# Side-chain replacements in a nanobody against a Bacteroidota NAD(+) kinase

Target, NAD(+) kinase: MAVKALAQRTYVEDRRTLIHVDANISLFGEVPYALNEFTLLKRDVNSMIKIHTYLNGEFLNTYWADGLIVAPDSQSFVITPVAPHNLNVRPIVVPDDNVISFEIESRGDQVICSLDARREIVHKDVQLAIRKEQFTVNLLRLSENNFLQTLHNKLTWGLDKRN

Starting nanobody, numbered sequentially: QVQLQESGGGLVQAGGSLRLSCTASGRDASKYNMGWFRQAPGKDREFVAAIFWFGIPFDNAGSVKGRFTISRDNAKNTVYLQMNSLKPEDTAVYYCAANERASWSVNDPDVYWGQGTQVTVSS

Co-folded model of the target and the binder:
């Protein structure tokens, strides 16, 4: 099915930007990038954390919340707090050519980082930066989309690697 | 723990160019953000430019935007400040700095400082 669709050009390409995570420790191994999101969460169930957020080294905002989500969307990053102390805090949208970095205040010594579904526990003093990955991926979408997941996995490395 | 050695200062005519270098050594030197501050006579030390440990620059200070370019060579743990279109008001002692944090303050006790290099721009 998928091979026939490729030969007949009955597919739609969906070019996706990826998030890249830089850290001052070894984090997420050989796959420090994600398609969907980066998440920073408190580990201590009894208290929120404060997340001082910077764009290219310049202060953006302090979130007092259970955590923070950064997701790519339309040449932008969307920064969304998780269960914020101020119940009416809205997402902030910034261009995806910014580097987003954090300084964390927490009663507990550790926080949880996740990159899509991969989770790691780190010390709150970790230095993290989120940026656009240098390469993109092309998702091929057909009416029979299950076969495209296999093809996508084989095609993504190197298709749009930029320096 | 981190030691910084600056070089490249000197006297230059207005409109000229100069390139500063700073080499970091010591434990985990490659994990530091690096940057430049400057201090003119009678003034406070001010931020000029910085670059993340992974090689992407911060936004430069407004007064030098478009004229100064920061870069780094991670193999040598060396950061460079290319200063073009120099003006007399760029005259200052330029300090290399290293910081694990992305947020910088002159008073931050975790910032490592070089000894400074004099840049003098004559009219």
């Amino acid at each position: 099915m998928a091979v026939k669709a490729l030969a007949q050009r009955t597919y739609v390409e969906d070019r996706r930007t990826l998030i890249h995570v830089d850290a001052n420790i070894s984090l997420f191994g050989e796959v420090p990038y994600a398609l969907n999101e980066f998440t920073l969460l408190k580990r201590d169930v009894n208290s929120m954390i404060k997340i001082h957020t910077y764009l290219n080294g310049e202060f953006l905002n302090t979130y007092w919340a259970d955590g923070l989500i950064v997701a790519p969307d339309s040449q932008s990053f969307v920064i969304t707090p998780v269960a914020p102390h101020n119940l009416n805090v809205r997402p902030i949208v910034v261009p995806d050519d910014n580097v987003i970095s954090f300084e964390i205040e927490s009663r507990g010594d550790q926080v949880i980082c996740s990159l899509d579904a991969r989770r790691e526990i780190v010390h709150k003093d970790v230095q993290l930066a989120i940026r656009k990955e240098q390469f993109t991926v092309n998702l091929l979408r057909l009416s029979e989309n299950n076969f495209l997941q296999t093809l996508h996995n084989k095609l993504t490395w190197g298709l749009d690697k930029r320096n | 723990q981190v030691q910084l050695q600056e070089s490249g200062g000197g006297l230059v005519q207005a409109g000229g160019s100069l390139r500063l270098s700073c080499t970091a050594s010591g434990r985990d030197a490659s994990k530091y953000n690096m940057g430049w501050f400057r201090q003119a006579p009678g003034k406070d030390r001010e931020f000029v430019a910085a670059i993340f440990w992974f090689g992407i620059p911060f936004d430069n200070a407004g007064s030098v935007k478009g004229r100064f370019t920061i870069s780094r060579d991670n193999a040598k743990n060396t950061v460079y400040l290319q200063m073009n279109s120099l003006k007399p008001e760029d005259t200052a002692v330029y300090y290399c700095a290293a910081n694990e944090r992305a947020s910088w303050s002159v008073n931050d006790p975790d910032v490592y400082w070089g000894q400074g290099t004099q840049v003098t721009v004559s009219s």

All structures and effects on binding described here come from a model's predictions, not from measurement.

## E100K, A102L and N107L

This variant is predicted to bind better and becomes the working design. In the binder's CDR3 loop, L102 keeps alanine's backbone hydrogen bond to target E103 and adds packing against target Y54, S101, F102 and E103. K100 gains a backbone hydrogen bond to target Q127, while L107 makes no lasting contact. Leucine's larger nonpolar surface plausibly helps, though no replacement is tested alone.

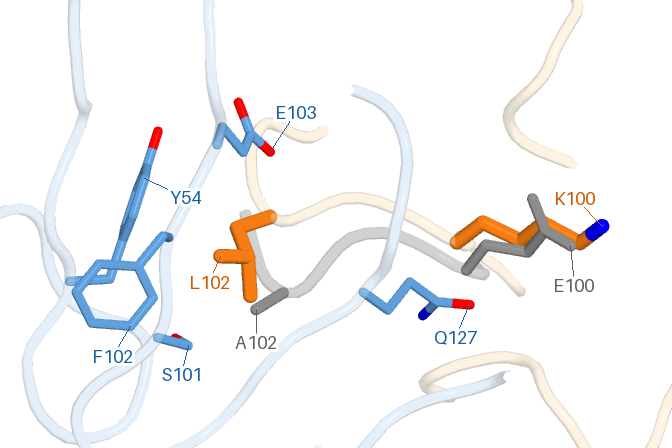
A102L and E100K near target Y54, S101, F102, E103 and Q127, with old side chains gray, new ones orange and target residues blue. In every panel, a dashed line is a polar contact in that particular model; the text goes by what most predictions agree on, which may be fewer bonds.

## F52G and R101M

By the model, this pair is far less likely to bind, and no reliable pose emerges. Glycine removes the CDR2 ring that rests on target V99 and S101. Binder R101 only grazes target E103 at this stage, so the missing ring is the likelier cause.

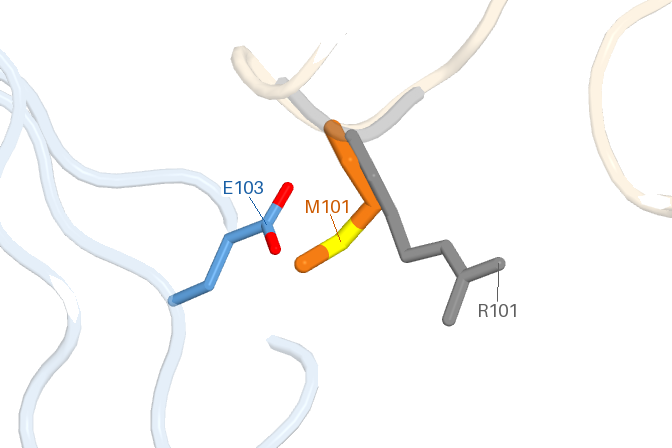
R101M beside target E103, with the variant laid onto the earlier pose.

## N33S, F54I and R101L

Predicted binding is far worse, and the model cannot place the nanobody with confidence. Binder N33, in CDR1, and R101 have only marginal contacts to lose. Binder F54, in CDR2, lies against target D22, A129 and R131, a surface that branched isoleucine may cover poorly.

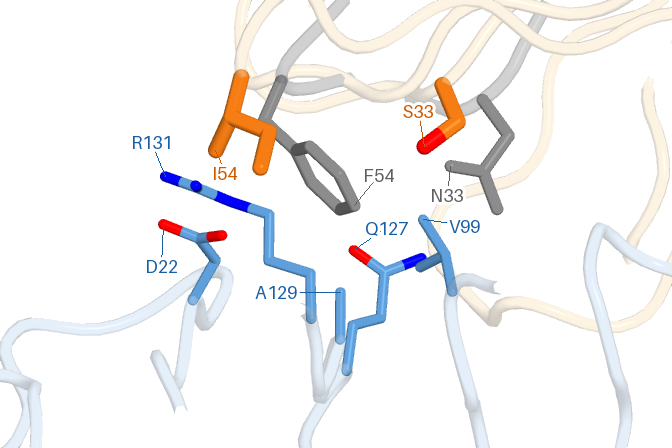
F54I and N33S with target D22, V99, Q127, A129 and R131.

## I56V and W104M

The variant is predicted to bind far better, and both replacements join the working design. The pose shifts: binder V56 keeps isoleucine's contact with target V99 and exchanges R131 for D22 and A129. Where tryptophan had no stable contact, binder M104 forms a hydrogen bond with target G57, backbone to backbone. Because that bond needs no particular side chain, reduced bulk may simply let the loops settle better.

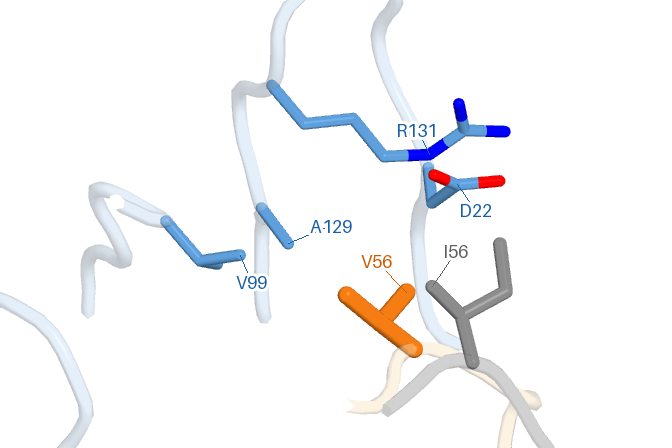
I56V among target D22, V99, A129 and R131, with the old binder laid onto the new pose.

## N99R and S103E

The model rates these CDR3 replacements far less likely to bind. Binder position 99 stays clear of the target, while glutamate at 103 largely loses serine's packing on target Y54. It also brings a negative charge near target E103. The pose moves, and binder F52 leaves target S101 and A129.

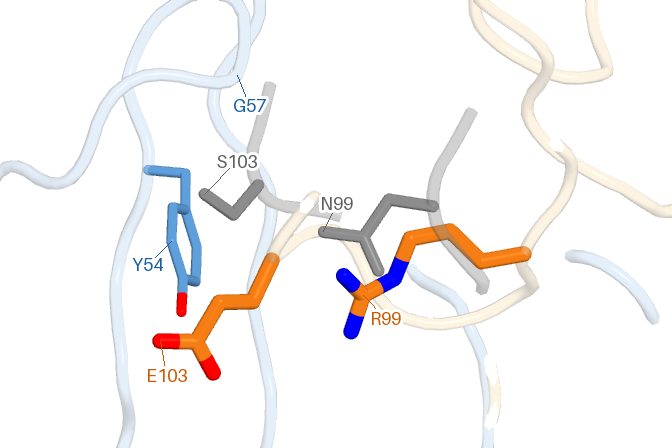
S103E and N99R, shown with target Y54 and G57.

## R101G and S105D

This combination is predicted to bind far worse, with no dependable pose. In the working design, binder R101 now hydrogen-bonds to target Y54 and forms a salt bridge with E103, and binder S105 hydrogen-bonds to target E58. Glycine cannot make the former contacts, and aspartate may be repelled by E58.

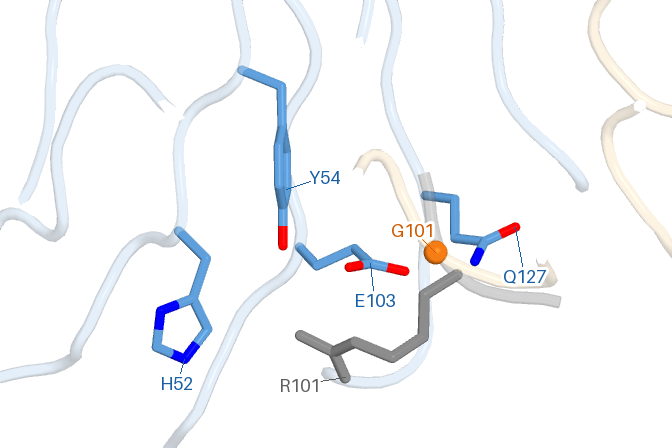
R101G near target H52, Y54, E103 and Q127, with the variant laid onto the earlier pose.

## W53S and F58L

Predicted binding improves, and both CDR2 replacements are carried forward. Serine gives up tryptophan's contact with target N24, while leucine retains target N56 and V99 but releases G57. Binder D59 gains a backbone hydrogen bond to target N56, despite nearing the like charge of D97. Smaller side chains may allow the backbone a closer approach.

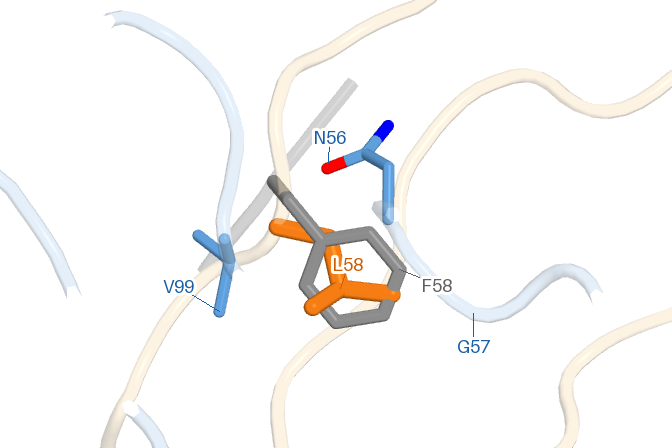
F58L against target N56, G57 and V99.

## F54L and L102P

This variant is less likely to bind, by the model, and is set aside. Binder L54 loses phenylalanine's contacts with target D22 and A129. Proline at 102 no longer reaches target F102 or Q127 and, lacking an amide hydrogen, cannot donate a backbone hydrogen bond; the bond to target E103 disappears.

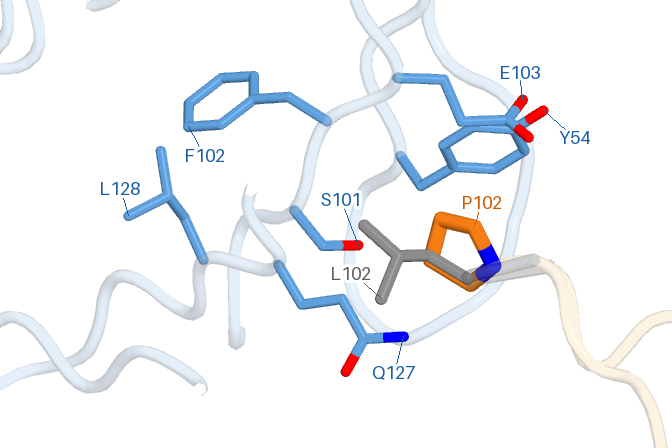
L102P beside target Y54, S101, F102, E103, Q127 and L128.

## V56M and L58G

The pair is predicted to bind far worse. Methionine keeps valine's contacts and adds target R131, but glycine abandons target N56 and scarcely reaches V99. Binder M104 and S105 also lose their hydrogen bonds to target G57 and E58, suggesting that packing in CDR2 helps position CDR3.

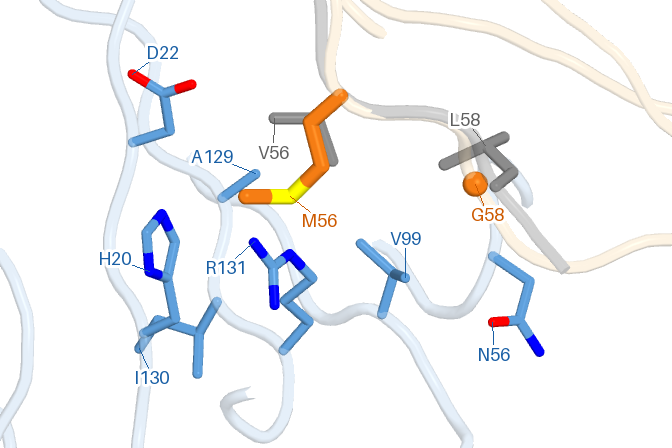
V56M and L58G with target D22, N56, V99, A129 and R131.

## F54Y and S103K

Here the model makes binding far less likely. Tyrosine touches the same target residues as phenylalanine, and lysine, like serine, rests on target Y54. Binder S105 loses its bond to target E58, but the contacts otherwise leave the large drop unexplained.

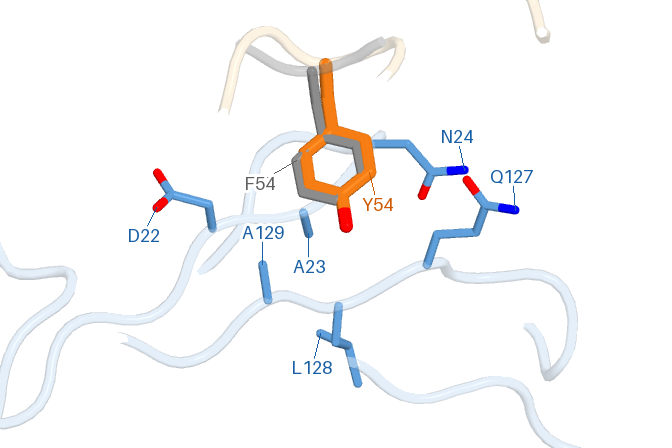
F54Y against target D22, A23, N24, Q127 and A129.

## N33D and S103R

Predicted binding falls sharply. Binder D33 gains a hydrogen bond to target Q127, and binder R103 a salt bridge to target E103. However, binder K100 loses its bond to Q127, and L102 lifts off target Y54 and S101. The new polar pairs apparently cost more than they supply.

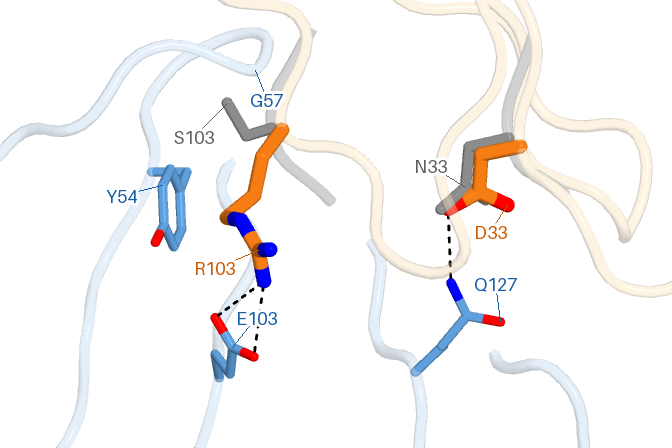
S103R and N33D near target Y54, G57, E103 and Q127.

## F54Y and S103G

This variant is predicted to bind worse than the working design. Tyrosine again preserves the ring's contacts, glycine only brushes target Y54 and G57, and the bond to target E58 is lost. The drop is smaller than with F54Y and S103K, so beside this tyrosine, position 103 appears to tolerate glycine better than lysine.

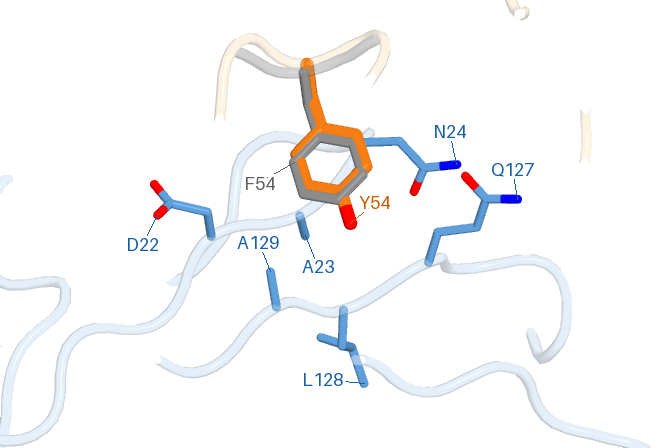
F54Y with target D22, A23, N24, Q127, L128 and A129.

## D59K and R101N

Predicted binding is about unchanged, and the working design stays. Binder K59 turns a like-charge encounter with target D97 into a salt bridge. Binder N101 still touches target E103 but loses arginine's salt bridge and its hydrogen bond to target Y54. The effects may cancel, or both may be small.

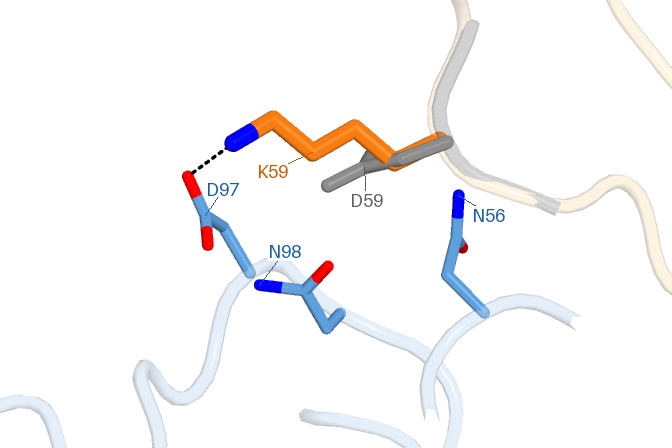
D59K beside target N56, D97 and N98.

## P57K and S105A

The model finds this variant about as likely to bind, and it is not adopted. Lysine at binder position 57, like proline, only skims target V99. Alanine gives up serine's hydrogen bond to target E58, which therefore looks dispensable.

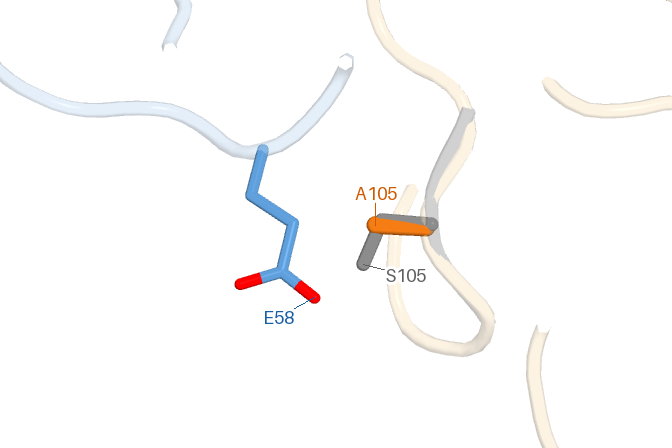
S105A next to target E58.

## F54I, V56I and R101K

Together these are predicted to bind far worse. Binder I54 retains only target A23 and N24, and I56 loses target A129. Lysine keeps the positive charge at 101 but neither of arginine's polar bonds. Since an earlier variant tolerates losing those bonds, the thinner CDR2 packing is the stronger suspect.

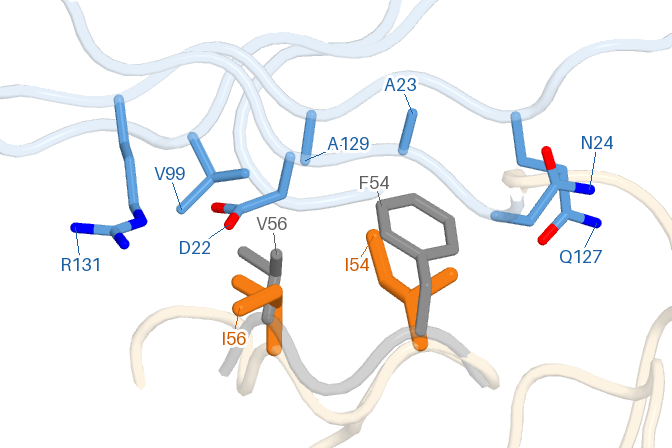
F54I and V56I among target D22, A23, N24, V99, Q127, A129 and R131.

## L58F, S103E and S105D

Binding becomes far less likely, by the model. Phenylalanine trades target V99 for G57, and binder D59 loses its backbone bond to target N56. Glutamate at 103 slips from target Y54, and aspartate at 105 loses the bond to E58. Both add negative charge near target glutamates, a probable penalty.

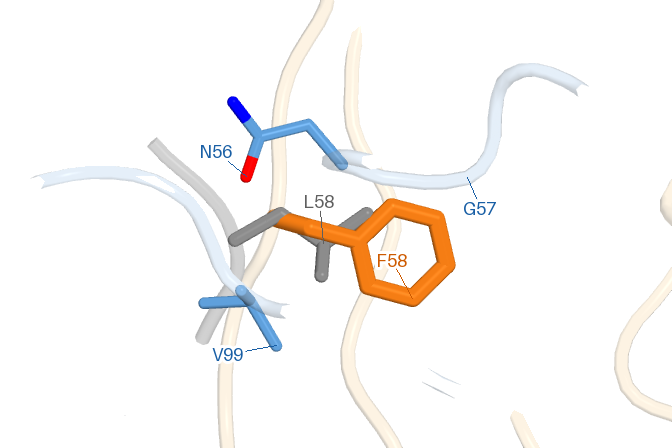
L58F near target N56, G57 and V99.

## N33L and F52P

The variant is predicted to bind worse and is not kept. Leucine loses only a faint contact with target Q127, whereas proline forfeits the ring's packing on target S101 and A129. Binder D59's bond to target N56 also goes, perhaps because proline reshapes CDR2.

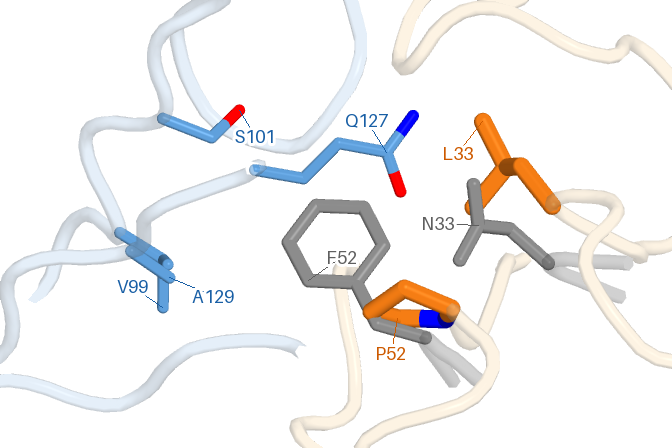
F52P and N33L with target V99, S101, Q127 and A129.

## D59E and L102I

Predicted binding holds roughly level, leaving the working design in place. Glutamate keeps the backbone bond to target N56 and remains near D97. Isoleucine covers the same target residues as leucine without the backbone bond to E103, suggesting that nonpolar coverage matters more here.

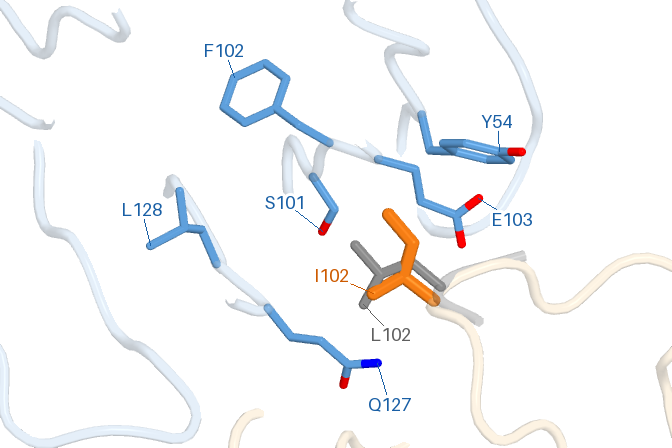
L102I against target Y54, S101, F102, E103 and Q127.

## What this target wants from a binder

The best design overall carries W53S, I56V, F58L, E100K, A102L, W104M and N107L. It has a confidently modelled interface and is predicted to bind far better than the starting nanobody.

Its sequence: QVQLQESGGGLVQAGGSLRLSCTASGRDASKYNMGWFRQAPGKDREFVAAIFSFGVPLDNAGSVKGRFTISRDNAKNTVYLQMNSLKPEDTAVYYCAANKRLSMSVLDPDVYWGQGTQVTVSS

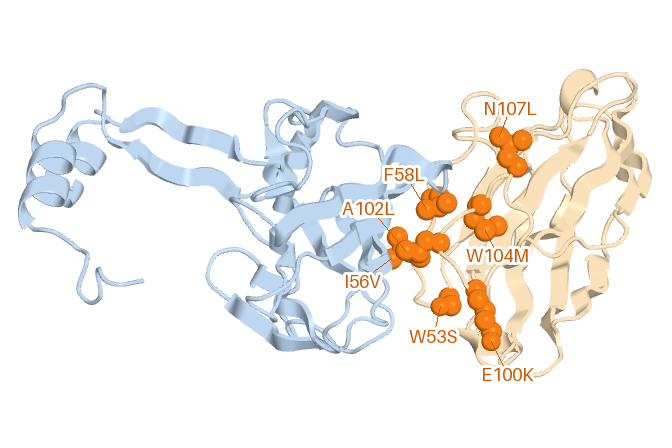
The final complex, with the target pale blue, the binder pale orange and side chains that differ from the start as orange spheres.

In CDR2, the predictions favor phenylalanine at 52, against target S101 and A129, and at 54, across target D22, A23, N24, Q127 and A129. Beside these rings they favor moderate aliphatic side chains: valine at 56 and leucine at 58.

In CDR3, they favor leucine or isoleucine at 102, spread over target Y54 and S101 to E103, with small serine at 103 and serine or alanine at 105. Backbone hydrogen bonds from binder positions 59, 100 and 104 to target N56, Q127 and G57 accompany this packing. Binder positions 57 and 59 appear permissive.

The predictions disfavor replacing either phenylalanine, glycine at 58, proline at 102, long charged residues at 103 and aspartate at 105. Because replacements always come in groups, these preferences remain inferences. Their common theme is that an extra salt bridge does not make up for disturbed packing.